# Mutating a minibinder against a DUF6884 protein

The target was a DUF6884 domain-containing protein from Sporichthya.

Target sequence: MQDASVSGRGRRVVLVGCVKTKLDHAAPAEDLYVSPLFRRRREFAESTGRPWFVLSAKYGLLAPGELVAPYDLAMASQSAGYRSAWAEFVTEQLINALGSIRGVHFEMHAGAAYVGPLEPILRARGATVSAPLRGLTQGQHLAWYAARVPCGQRSGTSRRRRAASSGSSRA

Starting binder: MLDLEAIFSKDPRAFFRELSEEIERMSDEELEELMEEVREKLRELRRRGASRSKIARIRRMISFAILQNRPSGFSWDDLRR

The two are predicted to dock like this:
Amino acid sequence: MQDASVSGRGRRVVLVGCVKTKLDHAAPAEDLYVSPLFRRRREFAESTGRPWFVLSAKYGLLAPGELVAPYDLAMASQSAGYRSAWAEFVTEQLINALGSIRGVHFEMHAGAAYVGPLEPILRARGATVSAPLRGLTQGQHLAWYAARVPCGQRSGTSRRRRAASSGSSRA
Amino acid sequence: MLDLEAIFSKDPRAFFRELSEEIERMSDEELEELMEEVREKLRELRRRGASRSKIARIRRMISFAILQNRPSGFSWDDLRR
């Protein structure tokens, strides 16, 4: 551990992409998006124990607890110019939230419309990036998460059930 | 009237949300007035020695807020003067 550069180095951060379907009222960003895919992304991010953020097509970077109103704006429908501006904005938000992103590893769980514009900008600022689901089909995405965050006891209290039902929950 | 200096003195997420909501409510005439004000403020910042990258970051954030509210009526280059 190095004191002078601790804020940016050795850290791993998960970035979770939003989805179209949302609640009809303001909610914390982690709860606003209501698809099975987003739920699996969130559950994975939480299971890592690492800091994580939501990537919003409209608002850029959202902290999971940040209260946000629903919106109707799809990244895939936007121009390359919009996506580039979005990526620059998200990068500035990340620097503000983290102090520095140099040496940070970002694990992206988001569609190609989010990863493509953001990854090169993050790398240019000295971060590293992985997108473990890149190149996988939609069905492979859900299977990837199911293998890593089993359905039965995935909401936040899995430790409570870990010893008693670990073998039987998998069936 | 927007305070461009506020971008760097408070949470960019909160500032962006407020800006986007204000632009959503603007008439096209009000938006043209905003864009001219932004152009002048960016020129002023540049004259005072602001780096090209700082100017570009501010321009991109404001362009992003405008573009999401006027996708067909706004050119990405409108604030580059």

All structures and binding outcomes here were computed, not measured.

## 1. R13->H and E24->K

In binder helix 2, R13 formed a salt bridge with target E66, while E24 had no consistent contact. Against the starting design, R13->H with E24->K was predicted to tie on binding. The variant could not be placed reliably, leaving its contacts unknown.

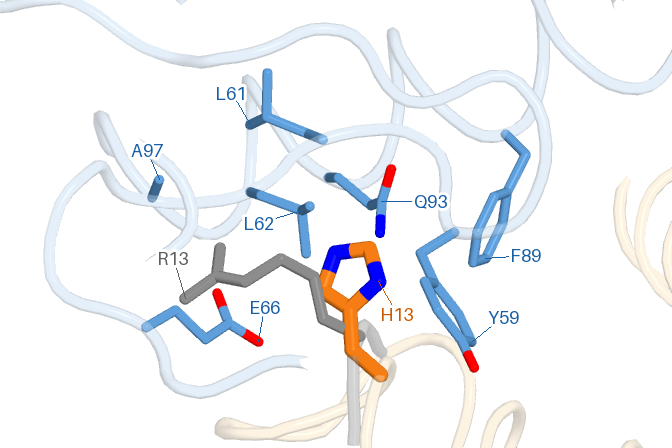
R13->H overlaid on the earlier pose, with the old side chain gray, the new one orange and target residues, including E66 and Q93, blue. These views use one predicted model apiece and draw its polar contacts as dashes; a bond that most other predictions lack is treated as absent in the text.

## 2. P12->Q and Q68->W

Binder P12 grazed target N96. Binder Q68, in helix 4, touched target L73 and hydrogen-bonded to Y82 and the K58 backbone. The binder with both mutations roughly matched the best design so far in predicted binding. Q12 rested against target N96, W68 touched only K58, and binder S9 and M61 gained contacts, perhaps offsetting the lost hydrogen bonds.

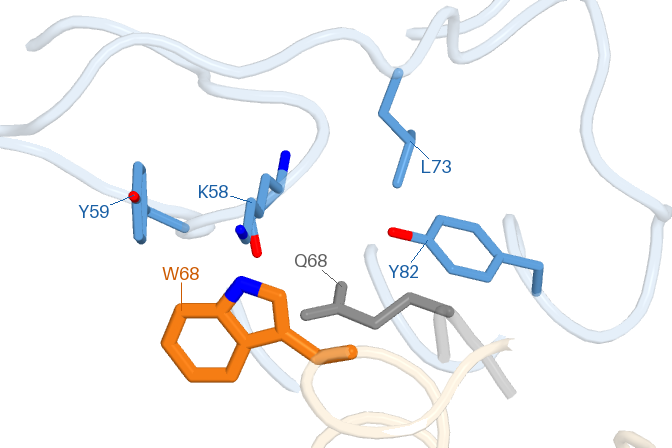
Q68->W beside target K58, L73 and Y82.

## 3. F16->W and Q68->W

Binder F16, in helix 2, lay against target Y59 and F89, and was mutated along with the hydrogen-bonding Q68. The pair was predicted to leave the binder holding the target less tightly. No dependable pose emerged, and neither tryptophan could be blamed individually.

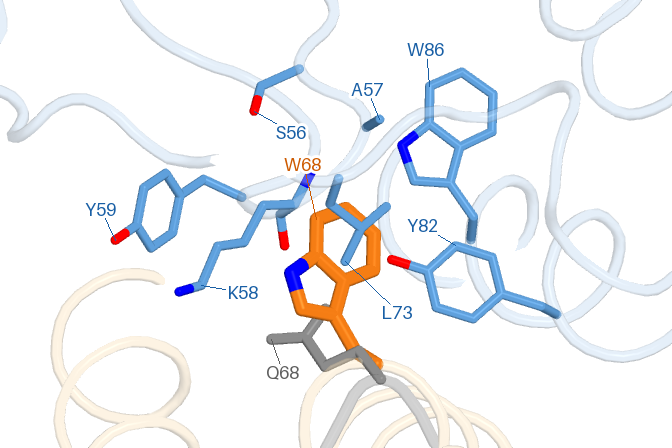
Q68->W overlaid on the earlier pose, near target K58 and Y82.

## 4. D11->M and F64->M

Binder loop residue D11 had no regular partner, whereas F64, in helix 4, nestled among target Y82, A85, W86 and F89. Computed binding showed a loss relative to the best design so far. The new contacts were uncertain, but removing a ring from this aromatic pocket was a plausible cause.

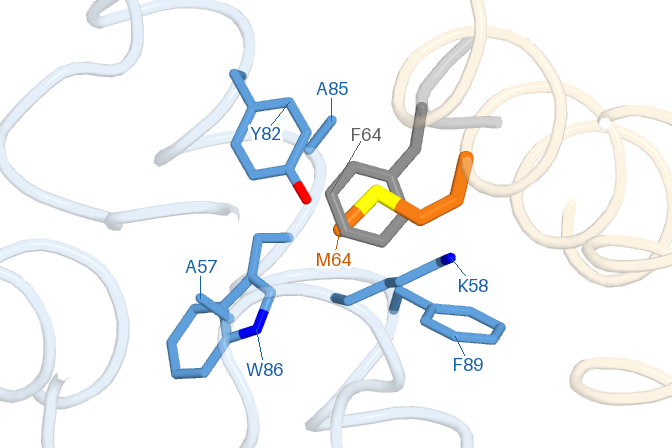
F64->M among target Y82, A85, W86 and F89.

## 5. R57->K and F64->H

Binder R57, in helix 4, formed a salt bridge with target E92, while F64 occupied the aromatic pocket. Against the best design so far, this variant lost on predicted binding. Without a trustworthy pose, suspicion fell on histidine as the less conservative change.

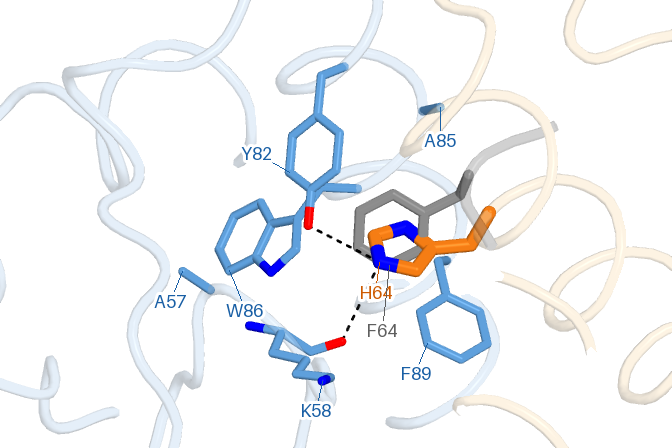
F64->H among target Y82, W86 and F89.

## 6. F64->H

Here only binder F64, the pocket residue, changed. The binder with F64->H was predicted to underperform the best design so far. Its placement was unresolved, but this mutation sufficed for a loss, probably because a smaller, more polar ring suited the hydrophobic pocket poorly.

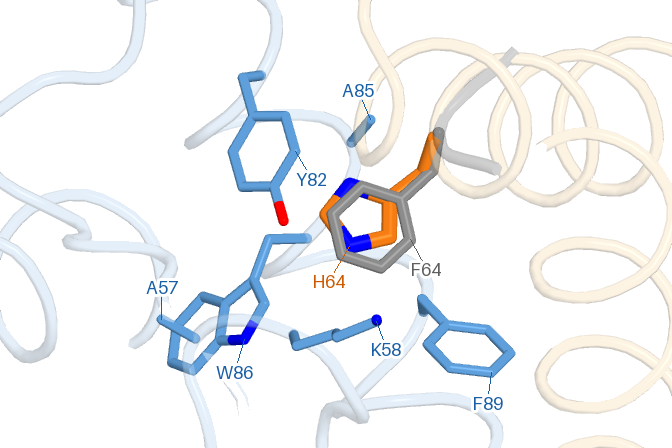
F64->H overlaid on the earlier pose, near target Y82, W86 and F89.

## 7. F16->W and F64->K

This variant replaced both binder phenylalanines that touched target F89. The mutations were expected to leave the binder less tightly bound. No reliable structure resulted. Burying a lysine charge among aromatic rings would be costly, although W16 may also have contributed.

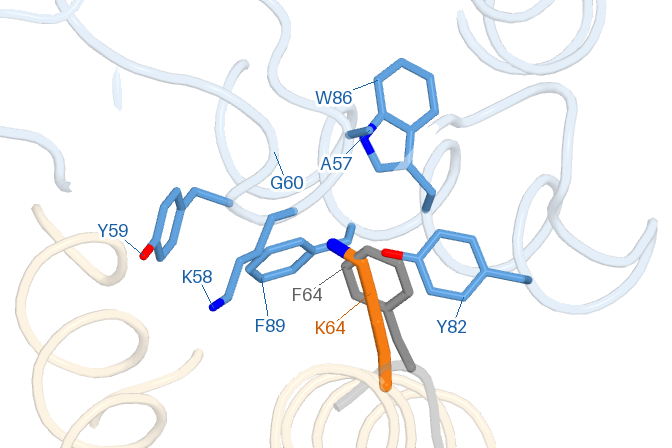
F64->K near target K58, Y82, W86 and F89.

## 8. L67->A

Binder L67, in helix 4, leaned on target Y82. Modelled binding for L67->A came out about level with the best design so far. Alanine still reached Y82, and binder F64 picked up target K58, suggesting that leucine's bulk was dispensable.

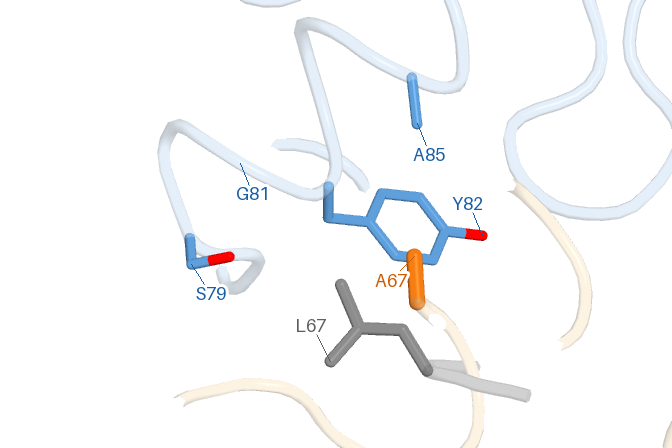
L67->A beside target G81, Y82 and A85.

## 9. R57->K

Binder R57, the partner of target E92, now changed alone. Against the best design so far, R57->K gave a predicted tie. Lysine touched E92 without forming the salt bridge, which therefore seemed to contribute little.

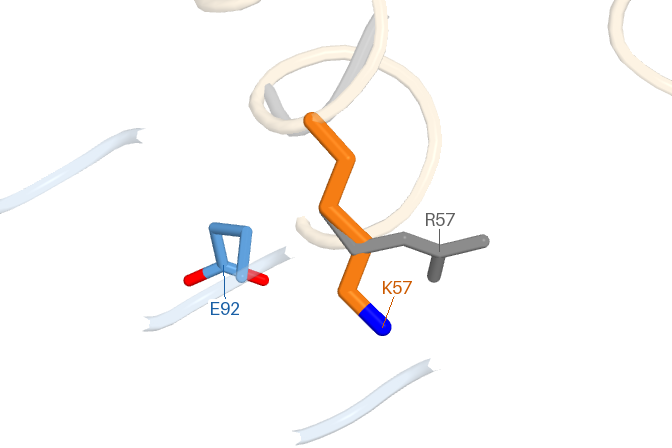
R57->K beside target E92, with the old binder overlaid on the new pose.

## 10. R17->I and R60->H

Binder R17, in helix 2, touched target Y59 and paired with E66. Binder R60, in helix 4, paired with target E88. The variant approximately matched the best design so far in computed binding. Both salt bridges vanished, but I17 still met Y59 and H60 still met E88. Exposed ion pairs often add little because water competes for them, which may have applied here.

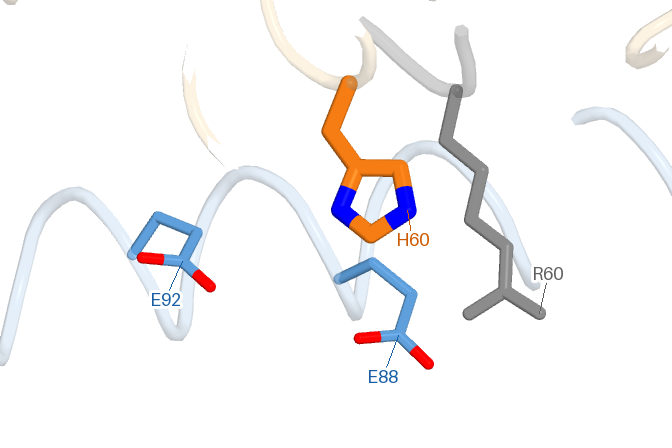
R60->H beside target E88 and E92.

## 11. Q68->W

Binder Q68, hydrogen-bonded to target K58 and Y82, was next mutated by itself. Q68->W was predicted to loosen binding. The pose was uncertain, but tryptophan probably could not reproduce glutamine's hydrogen bonds. This suggested that P12->Q had compensated in variant 2.

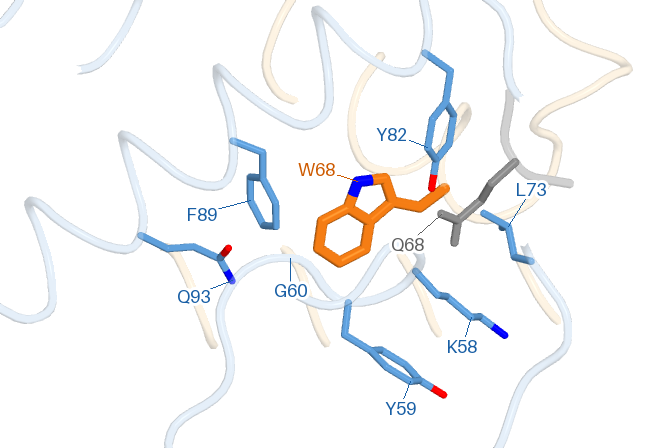
Q68->W near target K58, Y59 and Y82.

## 12. F16->Y and L67->F

Binder F16 contacted target Y59 and F89, and binder L67 contacted target Y82. With both enlarged, the computed result was a loss relative to the best design so far, still the starting sequence. Crowding at either site was possible, but no credible pose was available to show it.

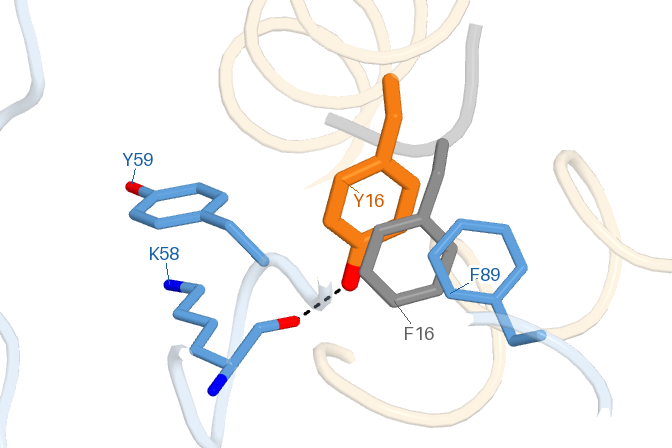
F16->Y near target K58, Y59 and F89.

## 13. R13->S

This mutation shortened binder R13, which had paired with target E66. Against the best design so far, R13->S won on predicted binding by a wide margin and was carried forward. Serine hydrogen-bonded to target Q93. A small polar group may have fitted better than arginine, or than the histidine that accompanied E24->K.

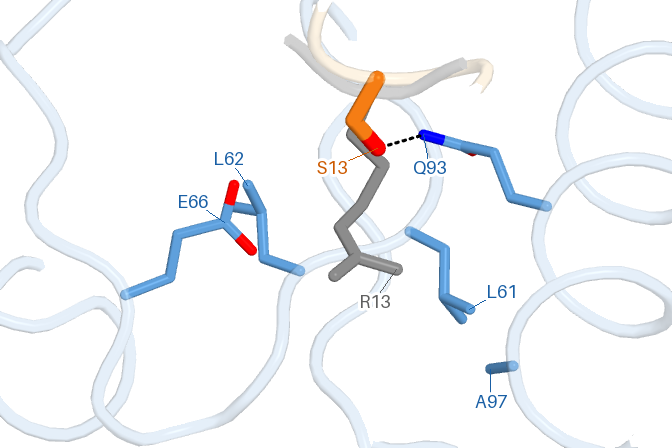
R13->S near target L61, L62, E66 and Q93.

## 14. R17->M and F64->W

In the new design, binder R17 still paired with target E66 and binder F64 filled the pocket. The binder with both mutations fell far below the best design so far in predicted binding. W64 kept the pocket contacts, reached target K58 and hydrogen-bonded to Y82. However, M17 lost steady contact, binder F16 left target Y59, and binder R60 lost a salt bridge it had made with target E92. The larger ring may have shifted the binder, though its effect was not isolated.

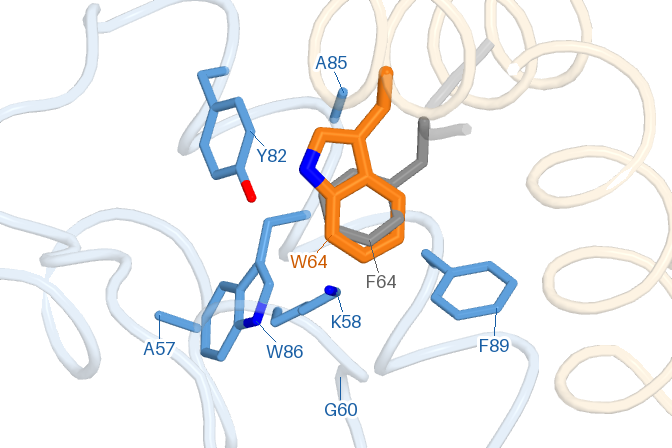
F64->W among target K58, Y82, W86 and F89.

## 15. D11->N and S13->E

Binder D11 brushed target N96, and binder S13 hydrogen-bonded to target Q93. Together, the mutations were predicted to leave binding far weaker. The new contacts could not be established, but glutamate may have been too large or been repelled by target E66.

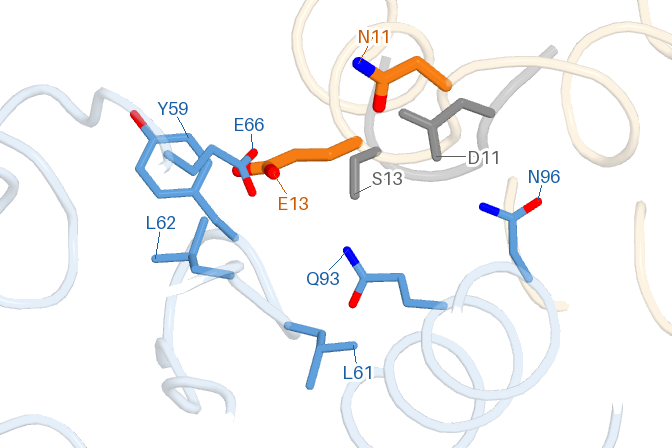
S13->E and D11->N overlaid on the earlier pose, near target E66, Q93 and N96.

## 16. R57->L and L67->V

Binder R57 paired with target E92, and binder L67 touched target Y82. Computed binding showed a gain over the best design so far, and both mutations were kept. L57 lay against target F89, E92, Q93 and N96, while V67 met Y82 and A85. Binder A56 and R60 gained packing, although the S13 bond to target Q93 and the R60 bridge to target E92 disappeared. Broader nonpolar contact plausibly outweighed these losses, but neither mutation was tested alone.

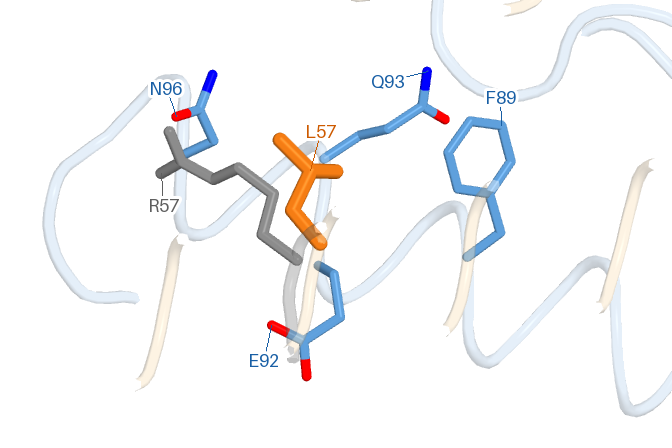
R57->L near target F89, E92, Q93 and N96, with the old binder overlaid on the new pose.

## 17. F15->A and W76->P

Neither binder F15, in helix 2, nor loop residue W76 touched the target consistently at this stage. The binder with F15->A and W76->P was predicted to outbind the best design so far, and it was kept. Neither new residue made steady contact, so the interface did not explain the gain.

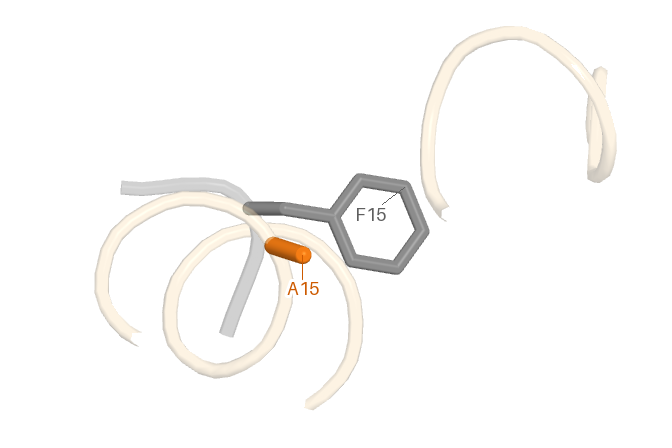
F15->A, with no target residue near enough to draw.

## The resulting design

The best design overall combined R13->S, F15->A, R57->L, L67->V and W76->P. It was predicted to bind far better than the start, with a confidently modelled interface.

Final binder: MLDLEAIFSKDPSAAFRELSEEIERMSDEELEELMEEVREKLRELRRRGASRSKIALIRRMISFAIVQNRPSGFSPDDLRR

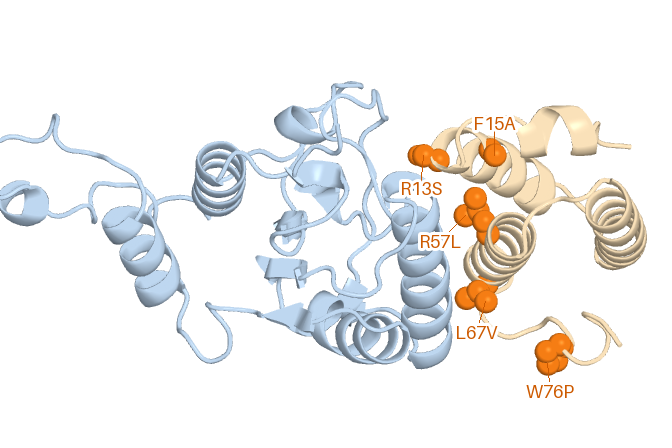
The final complex, with the target pale blue, the binder pale orange and mutated side chains as orange spheres.

## What this target wants from a binder

The predictions favored a hydrophobic core, with binder F64 among target Y82, A85, W86 and F89, binder F16 on target Y59 and F89, and binder M61 also on F89. Every variant replacing either phenylalanine fared worse, although only F64->H was tested alone. Aliphatic side chains at binder positions 57 and 67, favored as a pair, extended this core.

At the edges, the predictions favored glutamine at binder position 68, hydrogen-bonding to target Y82 and the K58 backbone, and a small, neutral polar residue at position 13, where serine ultimately bonded to target E66. Binder R17 and R60 retained salt bridges to target E66 and E88, but these had appeared dispensable in the starting design.

The predictions argued against a polar replacement for binder F64 and against tryptophan at position 68 on its own. With less certainty, because the mutations came in pairs, they also disfavored an acidic residue at position 13 and added bulk at positions 16, 64 and 67.